# Side-chain preferences of a nanobody against a carrier domain

A leucine in an Asp-Ser-Leu motif is the landmark of the site examined here, a largely helical, acid-rich surface of a carrier domain-containing protein. The binder is a nanobody of 123 residues.

Target sequence: MALTPHAAGRHRVRERRSATMSTAEEISTLLVANFGTDPLAIAPEVSLRHLRLDSLALEELRLIIEDRMGVDLDDVQLSSRDTVGRLVDLVHRKAAA

Starting nanobody: QVQLVESGGGLVQAGGSLRLSCAASGSIFSILIMGWYRQAPGKERELVAAILGNGGTNYADSVKGRFTISRDNAKNTVYLQMNSLKPEDTAVYYCNFLVKQSPGPGRGIYYYWGKGTPVTVSS

Structure prediction before any mutation:
């Protein structure tokens, strides 16, 4: 993946949603589709820094999750030290509210 | 649809300055991220600077302290002030905006790219 999807200027963030997908599955799909993350590298204990998400990518991720999953993350600031598992838990709680 | 129009590129001597501008027009509810990328011949495109909706900024290490990104929200315009230019800064500079065209979640957000403005820094 020489040019990443989030840097490649694709015109529309791909919107795909299934009523049966878990929060974890949805977030994994967004990471792969929009950031080119290796799906085999995604696990709950893995930090966002390990997935090579810098501060710009983290803000992009927050915005894509808001748009694709219909949650309000205005009061959320993602950290590179956060794990995928903590991100999933946070989004799951926001989706339930 | 959204159009990005870049300006301000050109030829400058090392140590000089240039100011790039990029203005967006079209169906815009809000601009979520504004950024500048560059691509030198034979190299991959790289992030130069970005400004986030909350005002936070991100700079490549190679330009930190020399380049400043700023925005004018009333004009949907991003700027890149490039000072202390070096021959290594020679590239085509592209603006990139992440745009929300309609209110409400799930309505789609889109990346738009400018056509690029060439910058040449002579030694």
């Amino acid at each position: 993946m020489a040019l990443t999807p989030h840097a490649a200027g694709r015109h529309r963030v791909r919107e795909r949603r299934s009523a049966t997908m878990s929060t974890a599955e949805e977030i994994s799909t967004l990471l792969v589709a929009n950031f080119g993350t290796d799906p085999l590298a995604i696990a709950p204990e893995v930090s966002l820094r390990h997935l090579r998400l810098d501060s710009l990518a983290l803000e992009e991720l927050r915005l894509i999750i808001e748009d694709r999953m219909g949650v309000d993350l205005d009061d959320v600031q993602l950290s590179s030290r956060d794990t995928v598992g903590r991100l999933v838990d946070l989004v799951h709680r926001k989706a339930a509210a | 649809q959204v159009q990005l129009v870049e300006s301000g590129g050109g030829l400058v001597q090392a140590g000089g300055s240039l100011r790039l501008s990029c203005a967006a027009s079209g169906s815009i509810f809000s601009i979520l991220i504004m950024g500048w990328y560059r691509q030198a011949p034979g190299k991959e495109r790289e992030l130069v600077a970005a400004i986030l909706g909350n005002g936070g900024t991100n700079y490549a290490d190679s330009v930190k302290g020399r380049f400043t990104i700023s925005r004018d929200n009333a004009k949907n315009t991003v700027y890149l002030q490039m000072n202390s230019l070096k021959p290594e800064d020679t590239a085509v500079y592209y603006c990139n905006f992440l745009v929300k065209q309609s209110p409400g979640p799930g309505r789609g957000i889109y990346y738009y790219w400018g056509k690029g403005t060439p910058v040449t820094v002579s030694s």

Residues are numbered sequentially along each chain, not by an antibody scheme. All structures and outcomes come from computational prediction, with nothing measured in a laboratory.

Initially, the nanobody's Ile33, Leu47 and Ala50 surround that leucine, target Leu56, while CDR3 reaches the target's Glu60, Leu63, Ile64 and Asp67. Each design mutates the best nanobody so far, called the parent, and is compared with it.

## 1. Ile109Val and Tyr111Lys

Against the target, the Ile109Val/Tyr111Lys variant is predicted to perform far better than the starting nanobody, and becomes the parent. In CDR3, Tyr111 hydrogen-bonds to target Glu60; lysine forms a salt bridge there and also lies against target Asn34 and Phe35. Val109 gives up isoleucine's contacts with target Leu63 and Ile64 but gains a backbone hydrogen bond to Asp67.

The pose shifts, bringing framework Tyr37 onto target Asp54 and Leu56, and pairing framework Glu44 with target Arg52. The gain may owe as much to this repositioning as to either side chain.

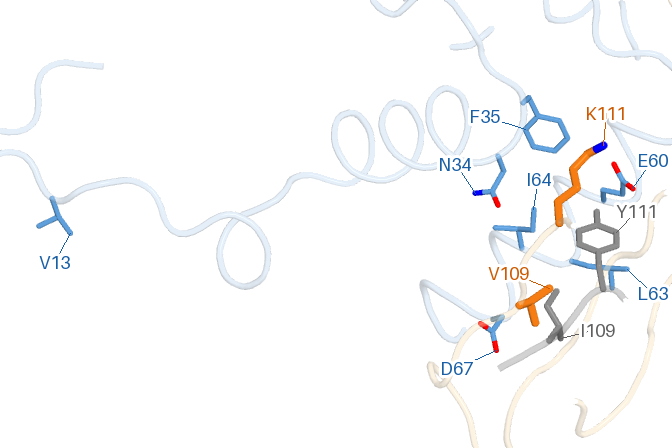
Ile109Val and Tyr111Lys near target Asn34, Phe35, Glu60 and Asp67, with old side chains gray, new ones orange and target residues blue. In every panel, a dashed line is a polar contact in that particular model; only those that persist from model to model count as bonds in the text.

## 2. Asn96Lys and Val109His

For Asn96Lys with Val109His, the computed verdict is a greatly impaired binder. Asn96, at the base of CDR3, only grazes target Glu60, whereas lysine forms a salt bridge with it. His109 reaches target Leu63 but loses the backbone bond to Asp67. The nanobody's Lys100 also loses its salt bridge to Asp67, and its Leu98 leaves target Ile64, so the new charge pair appears to be outweighed.

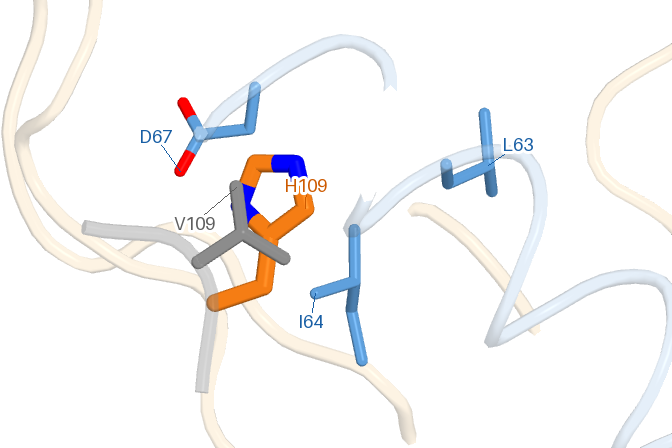
Val109His beside target Leu63, Ile64 and Asp67.

## 3. Ala50Asp, Leu98Met and Gly106Glu

Ala50Asp, Leu98Met and Gly106Glu together give much poorer predicted binding, with no reliable placement on the target. In the parent, Ala50 of CDR2 touches target Leu56, while in CDR3 Leu98 rests on target Glu60, Leu63 and Ile64 and Gly106 bonds to the backbone of Asp67. Acids beside a leucine and an aspartate are plausible liabilities, although neither is tested alone.

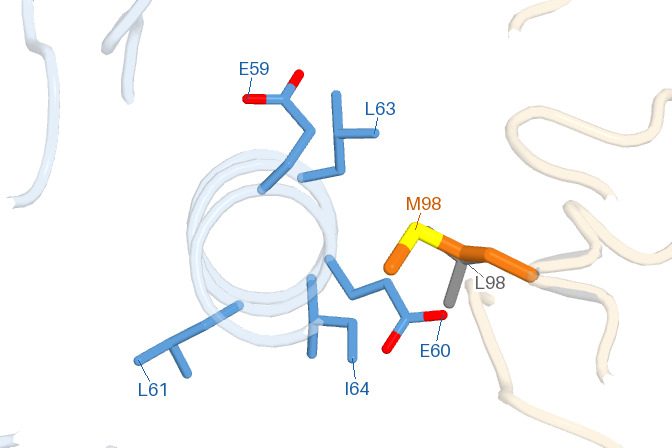
Leu98Met, laid onto the parent's pose, near target Glu60, Leu63 and Ile64.

## 4. Leu98Phe, Gly106Leu and Gly108Arg

Relative to the parent, Leu98Phe, Gly106Leu and Gly108Arg make the modelled interaction far weaker, leaving the pose uncertain. Both CDR3 glycines hydrogen-bond to target Asp67 through their backbones. Side chains there may restrict the loop's shape, and phenylalanine may crowd the space that Leu98 fills.

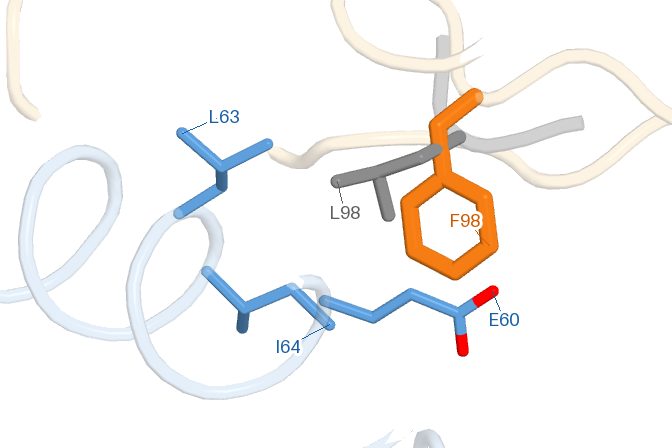
Leu98Phe beside target Glu60, Leu63 and Ile64.

## 5. Ser30Arg, Tyr110Lys and Lys111Ile

With Ser30Arg, Tyr110Lys and Lys111Ile, the nanobody is expected to bind more tightly, and this design becomes the parent. Ile111 gives up the salt bridge but still touches target Asn34, Phe35 and Glu60, and adds Ile64. A branched hydrocarbon plausibly suits this partly nonpolar patch, even though the nanobody's Val109 loses its backbone bond to Asp67.

Position 30 in CDR1 makes no lasting contact before or after, and Lys110 loses tyrosine's faint touch on target Asn34. Both new positive charges could still help near an acidic surface.

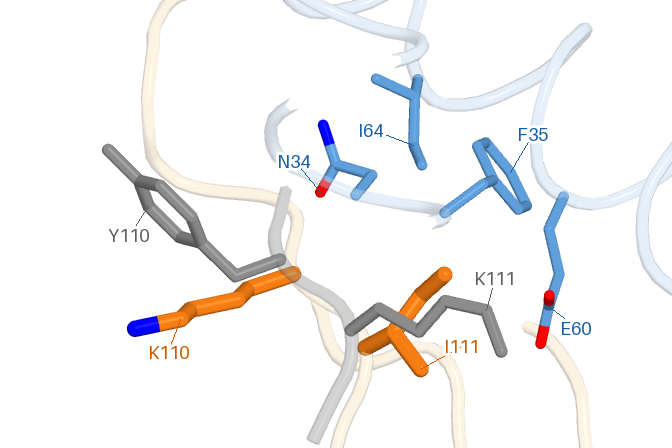
Lys111Ile and Tyr110Lys with target Asn34, Phe35, Glu60 and Ile64.

## 6. Leu52Tyr and Asn96Gly

The Leu52Tyr/Asn96Gly variant is predicted to perform far worse than the parent, and finds no convincing pose. Leu52 in CDR2 only brushes target Leu56 and Glu59, and Asn96 only brushes Leu56 and Glu60. Such light contacts do not explain the loss; these residues may also support the nanobody's loops.

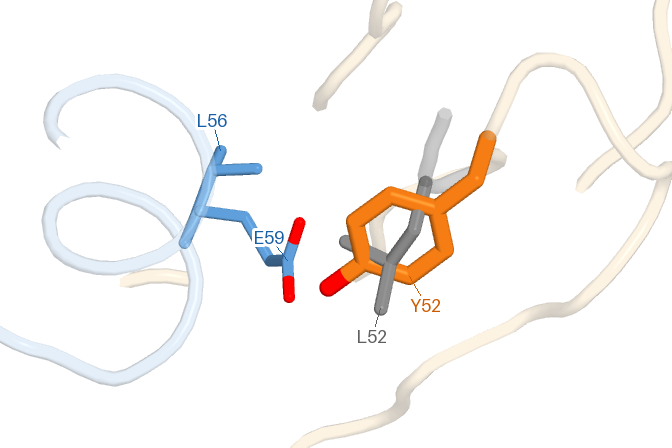
Leu52Tyr, superimposed on the parent's pose, near target Leu56 and Glu59.

## 7. Leu52Phe, Asn96Leu and Gly106Phe

The modelled verdict on Leu52Phe, Asn96Leu and Gly106Phe is a severely impaired binder with no dependable pose. Added nonpolar bulk at the lightly touching positions 52 and 96 brings no evident reward. Phenylalanine at 106 may also disturb the backbone hydrogen bonding between that glycine and target Asp67.

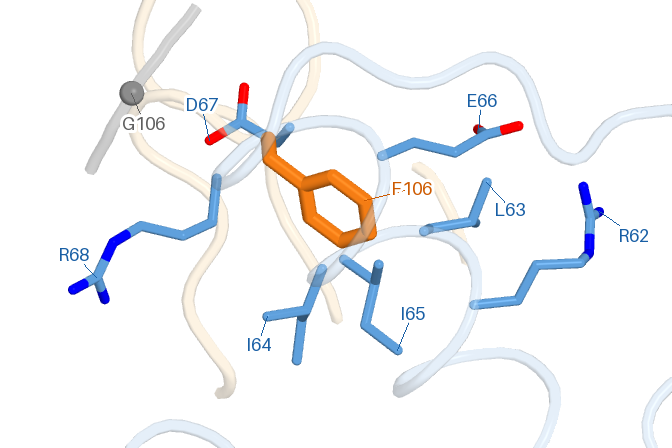
Gly106Phe, placed on the parent's pose, near target Glu66, Asp67 and Arg68.

## 8. Gln101Leu and Gly104Glu

Gln101Leu with Gly104Glu yields improved predicted binding, and both mutations are carried forward. Gly104 only skims target Asp67, and neither Gln101 nor either new CDR3 residue touches the target consistently. The contacts do not account for the gain, which might reflect a change in the loop's preferred shape.

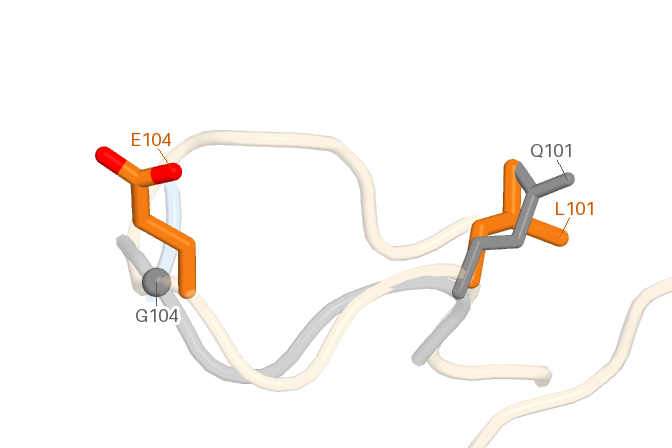
Gly104Glu and Gln101Leu, with no target residue close enough to be drawn.

## 9. Leu32Ile and Gly106Asn

Leu32Ile and Gly106Asn make the computed interaction weaker than the parent's. In CDR1, Leu32 sits against target Leu63, which isoleucine scarcely reaches. Asn106 loses glycine's backbone bond to target Asp67, leaving only glancing contacts with Glu66, Asp67 and Gly70. Either loss could explain the decline.

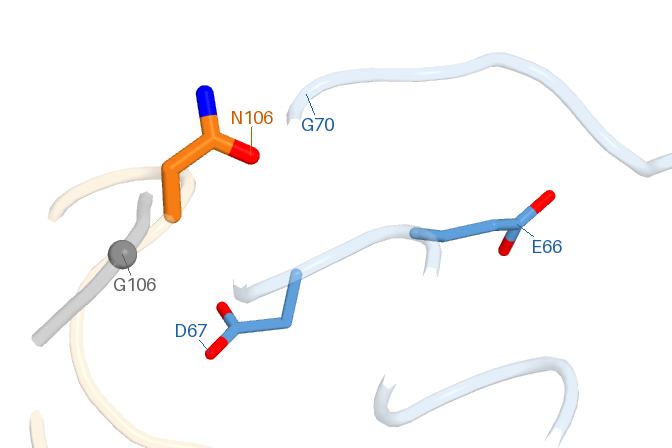
Gly106Asn near target Glu66, Asp67 and Gly70.

## 10. Lys100Glu and Ile111Leu

With Lys100Glu and Ile111Leu, the nanobody is expected to bind far more loosely. The charge reversal in CDR3 removes the salt bridge to target Asp67 and probably introduces repulsion. Leu111 gains a backbone hydrogen bond to target Asn34 but loses Ile64. Despite new hydrogen bonds elsewhere, the nanobody's Leu32 comes away from target Leu63, and its Ile33 and Leu52 from Glu59.

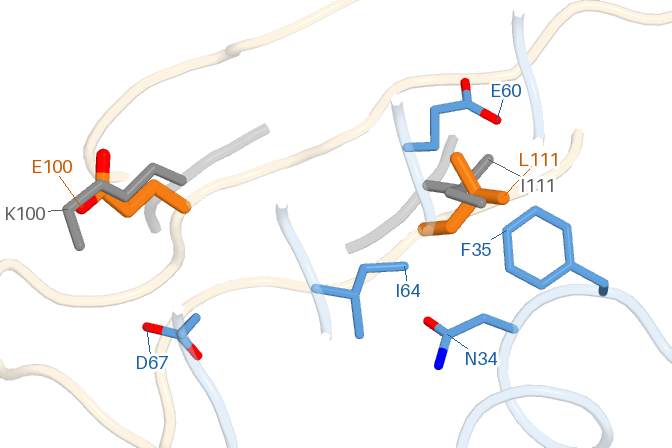
Ile111Leu and Lys100Glu with target Asn34, Phe35, Glu60, Ile64 and Asp67.

## 11. Leu98His and Gly106Lys

The Leu98His/Gly106Lys variant fares far worse than the parent in prediction, and cannot be placed reliably. Histidine puts a polar ring where leucine meets target Leu63 and Ile64. Lysine might seem suited to target Asp67, but Gly106 bonds to it through the backbone, which needs no charged side chain.

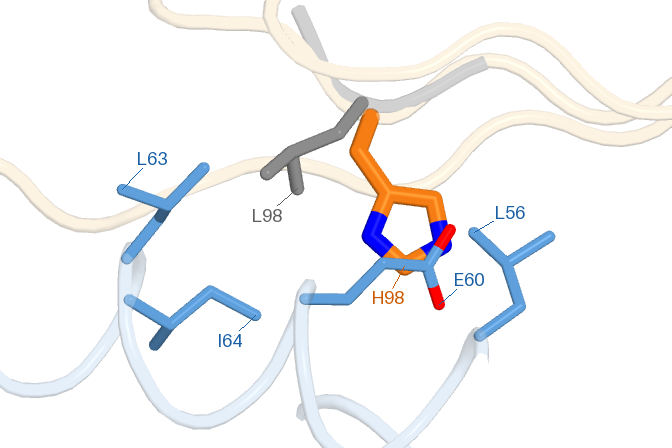
Leu98His, overlaid on the parent's pose, beside target Glu60, Leu63 and Ile64.

## 12. Ile33Val, Leu98Ile and Gly106Thr

For Ile33Val, Leu98Ile and Gly106Thr, the predicted verdict is a heavily impaired binder without a settled pose. Ile33 in CDR1 spans target Leu56, Glu59, Glu60 and Leu63, and valine offers less reach. The other mutations add branching next to the backbone, which may spoil the fit at 98 and the bond from 106 to target Asp67.

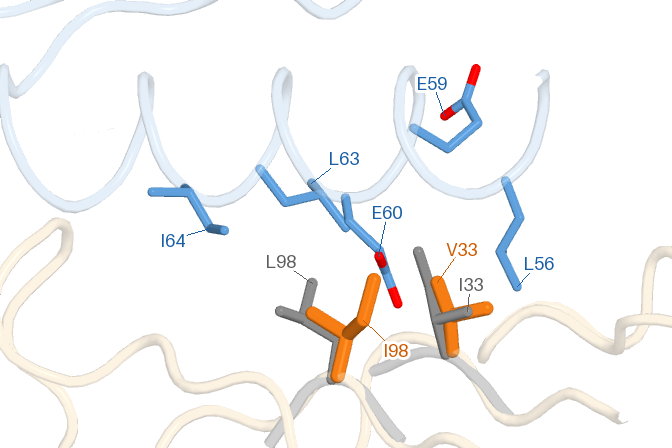
Ile33Val and Leu98Ile, laid onto the parent's pose, with target Leu56, Glu59, Glu60, Leu63 and Ile64.

## 13. Gly35Asp and Ile111Lys

Gly35Asp with Ile111Lys gives much poorer modelled binding and no trustworthy pose. The nanobody's Gly35, in CDR1, just touches target Leu56, so aspartate probably buries a charge. Lysine replaces isoleucine's nonpolar fit against target Phe35 and Ile64, but it is tolerated in design 1, making aspartate the likelier cause.

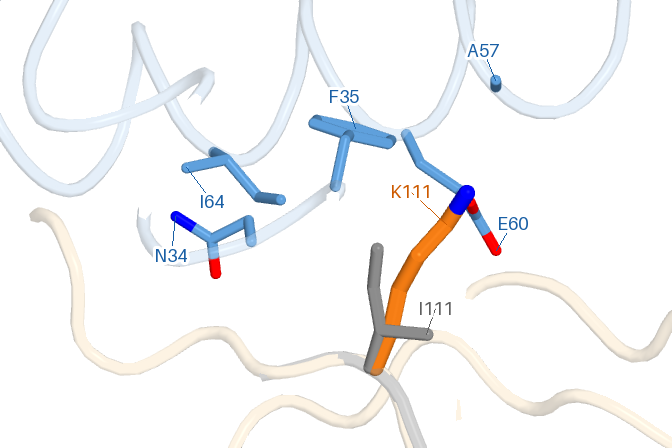
Ile111Lys, set on the parent's pose, near target Asn34, Phe35, Glu60 and Ile64.

## 14. Gly35Leu, Gly106Phe and Val109Ile

Gly35Leu, Gly106Phe and Val109Ile make the predicted interaction far weaker, and no clear pose emerges. Isoleucine, the starting residue at 109, only modestly enlarges the valine lying on target Ile64 and Asp67. Crowding from the glycine replacements, near target Leu56 and Asp67 respectively, seems the stronger explanation.

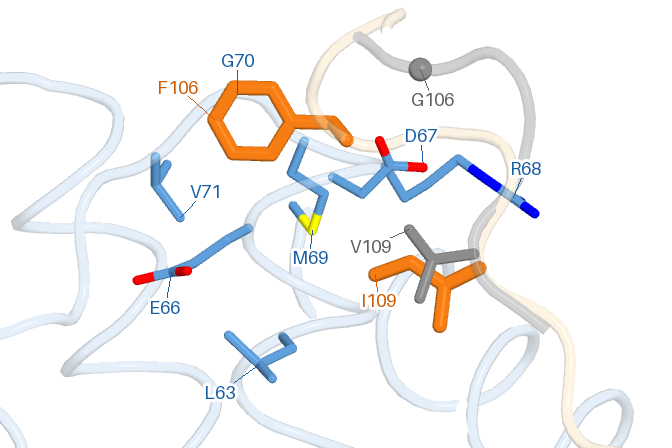
Gly106Phe and Val109Ile, superimposed on the parent's pose, near target Leu63, Glu66, Asp67 and Arg68.

## 15. Gly106Arg and Ile111Leu

With Gly106Arg and Ile111Leu, the nanobody is modelled as binding far more loosely. Arg106 retains backbone bonding to target Asp67 and touches Arg68, a like charge, so keeping that bond is not sufficient. As in design 10, Leu111 trades target Ile64 for a backbone bond to Asn34, while the nanobody's Leu32 and Leu52 lose target Leu63 and Glu59. The repetition suggests that leucine at 111 reseats the binder unfavorably.

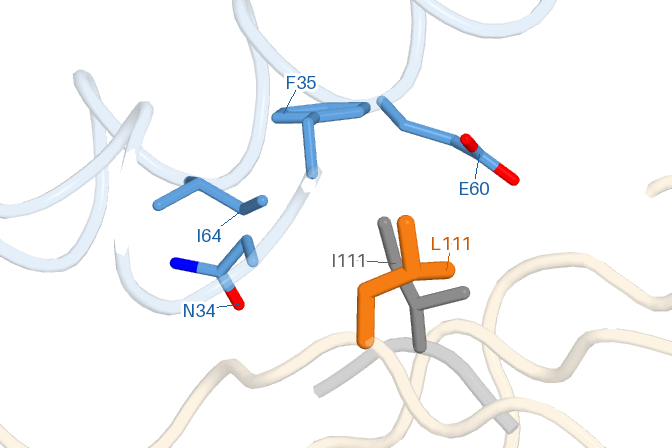
Ile111Leu with target Asn34, Phe35, Glu60 and Ile64.

## 16. Leu52Val and Leu98Arg

The Leu52Val/Leu98Arg variant is predicted to perform far worse than the parent, with its pose unresolved. Valine shortens a side chain now resting on target Glu59. Arginine could in principle pair with target Glu60, but it brings length and charge to a space also lined by Leu63 and Ile64.

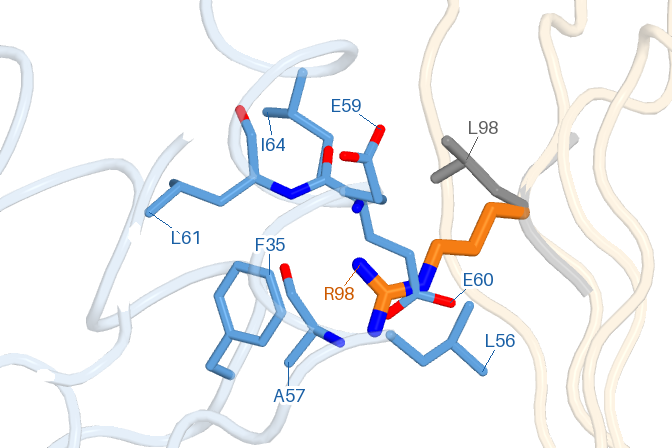
Leu98Arg, overlaid on the parent's pose, near target Leu56, Glu60 and Ile64.

## The resulting nanobody

Design 8 is the best overall, with a confidently modelled interface and far better predicted binding than the start. It carries Ser30Arg, Gln101Leu, Gly104Glu, Ile109Val, Tyr110Lys and Tyr111Ile.

Final sequence: QVQLVESGGGLVQAGGSLRLSCAASGSIFRILIMGWYRQAPGKERELVAAILGNGGTNYADSVKGRFTISRDNAKNTVYLQMNSLKPEDTAVYYCNFLVKLSPEPGRGVKIYWGKGTPVTVSS

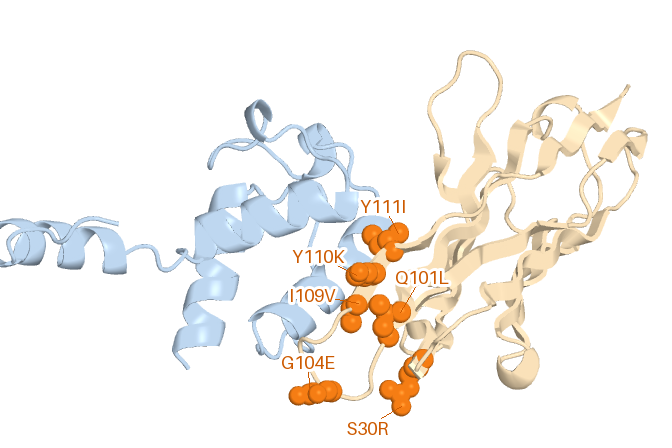
The final complex, with the target pale blue, the nanobody pale orange and side chains that differ from the start as orange spheres.

## What the target asks of a binder

The predictions favor a closely fitted aliphatic center. The nanobody's Ile33, Leu47 and Ala50 cover target Leu56; its Leu32, Ile33 and Leu98 cover Leu63; and its Leu98, Val109 and Ile111 cover Ile64, with Ile111 also reaching Phe35. Polar partners complete the interface: nanobody Tyr37 with target Asp54, Glu44 with Arg52, and both Lys100 and the Gly106 backbone with Asp67.

Because mutations always come in groups, individual preferences remain inferences. Still, every design replacing the nanobody's Leu98 or Gly106 is predicted to bind worse, as is every one altering its Gly35, Leu52 or Asn96. The predictions therefore favor keeping these residues, using isoleucine rather than leucine at 111, and avoiding an acid at 100 or added bulk and charge in the nonpolar center.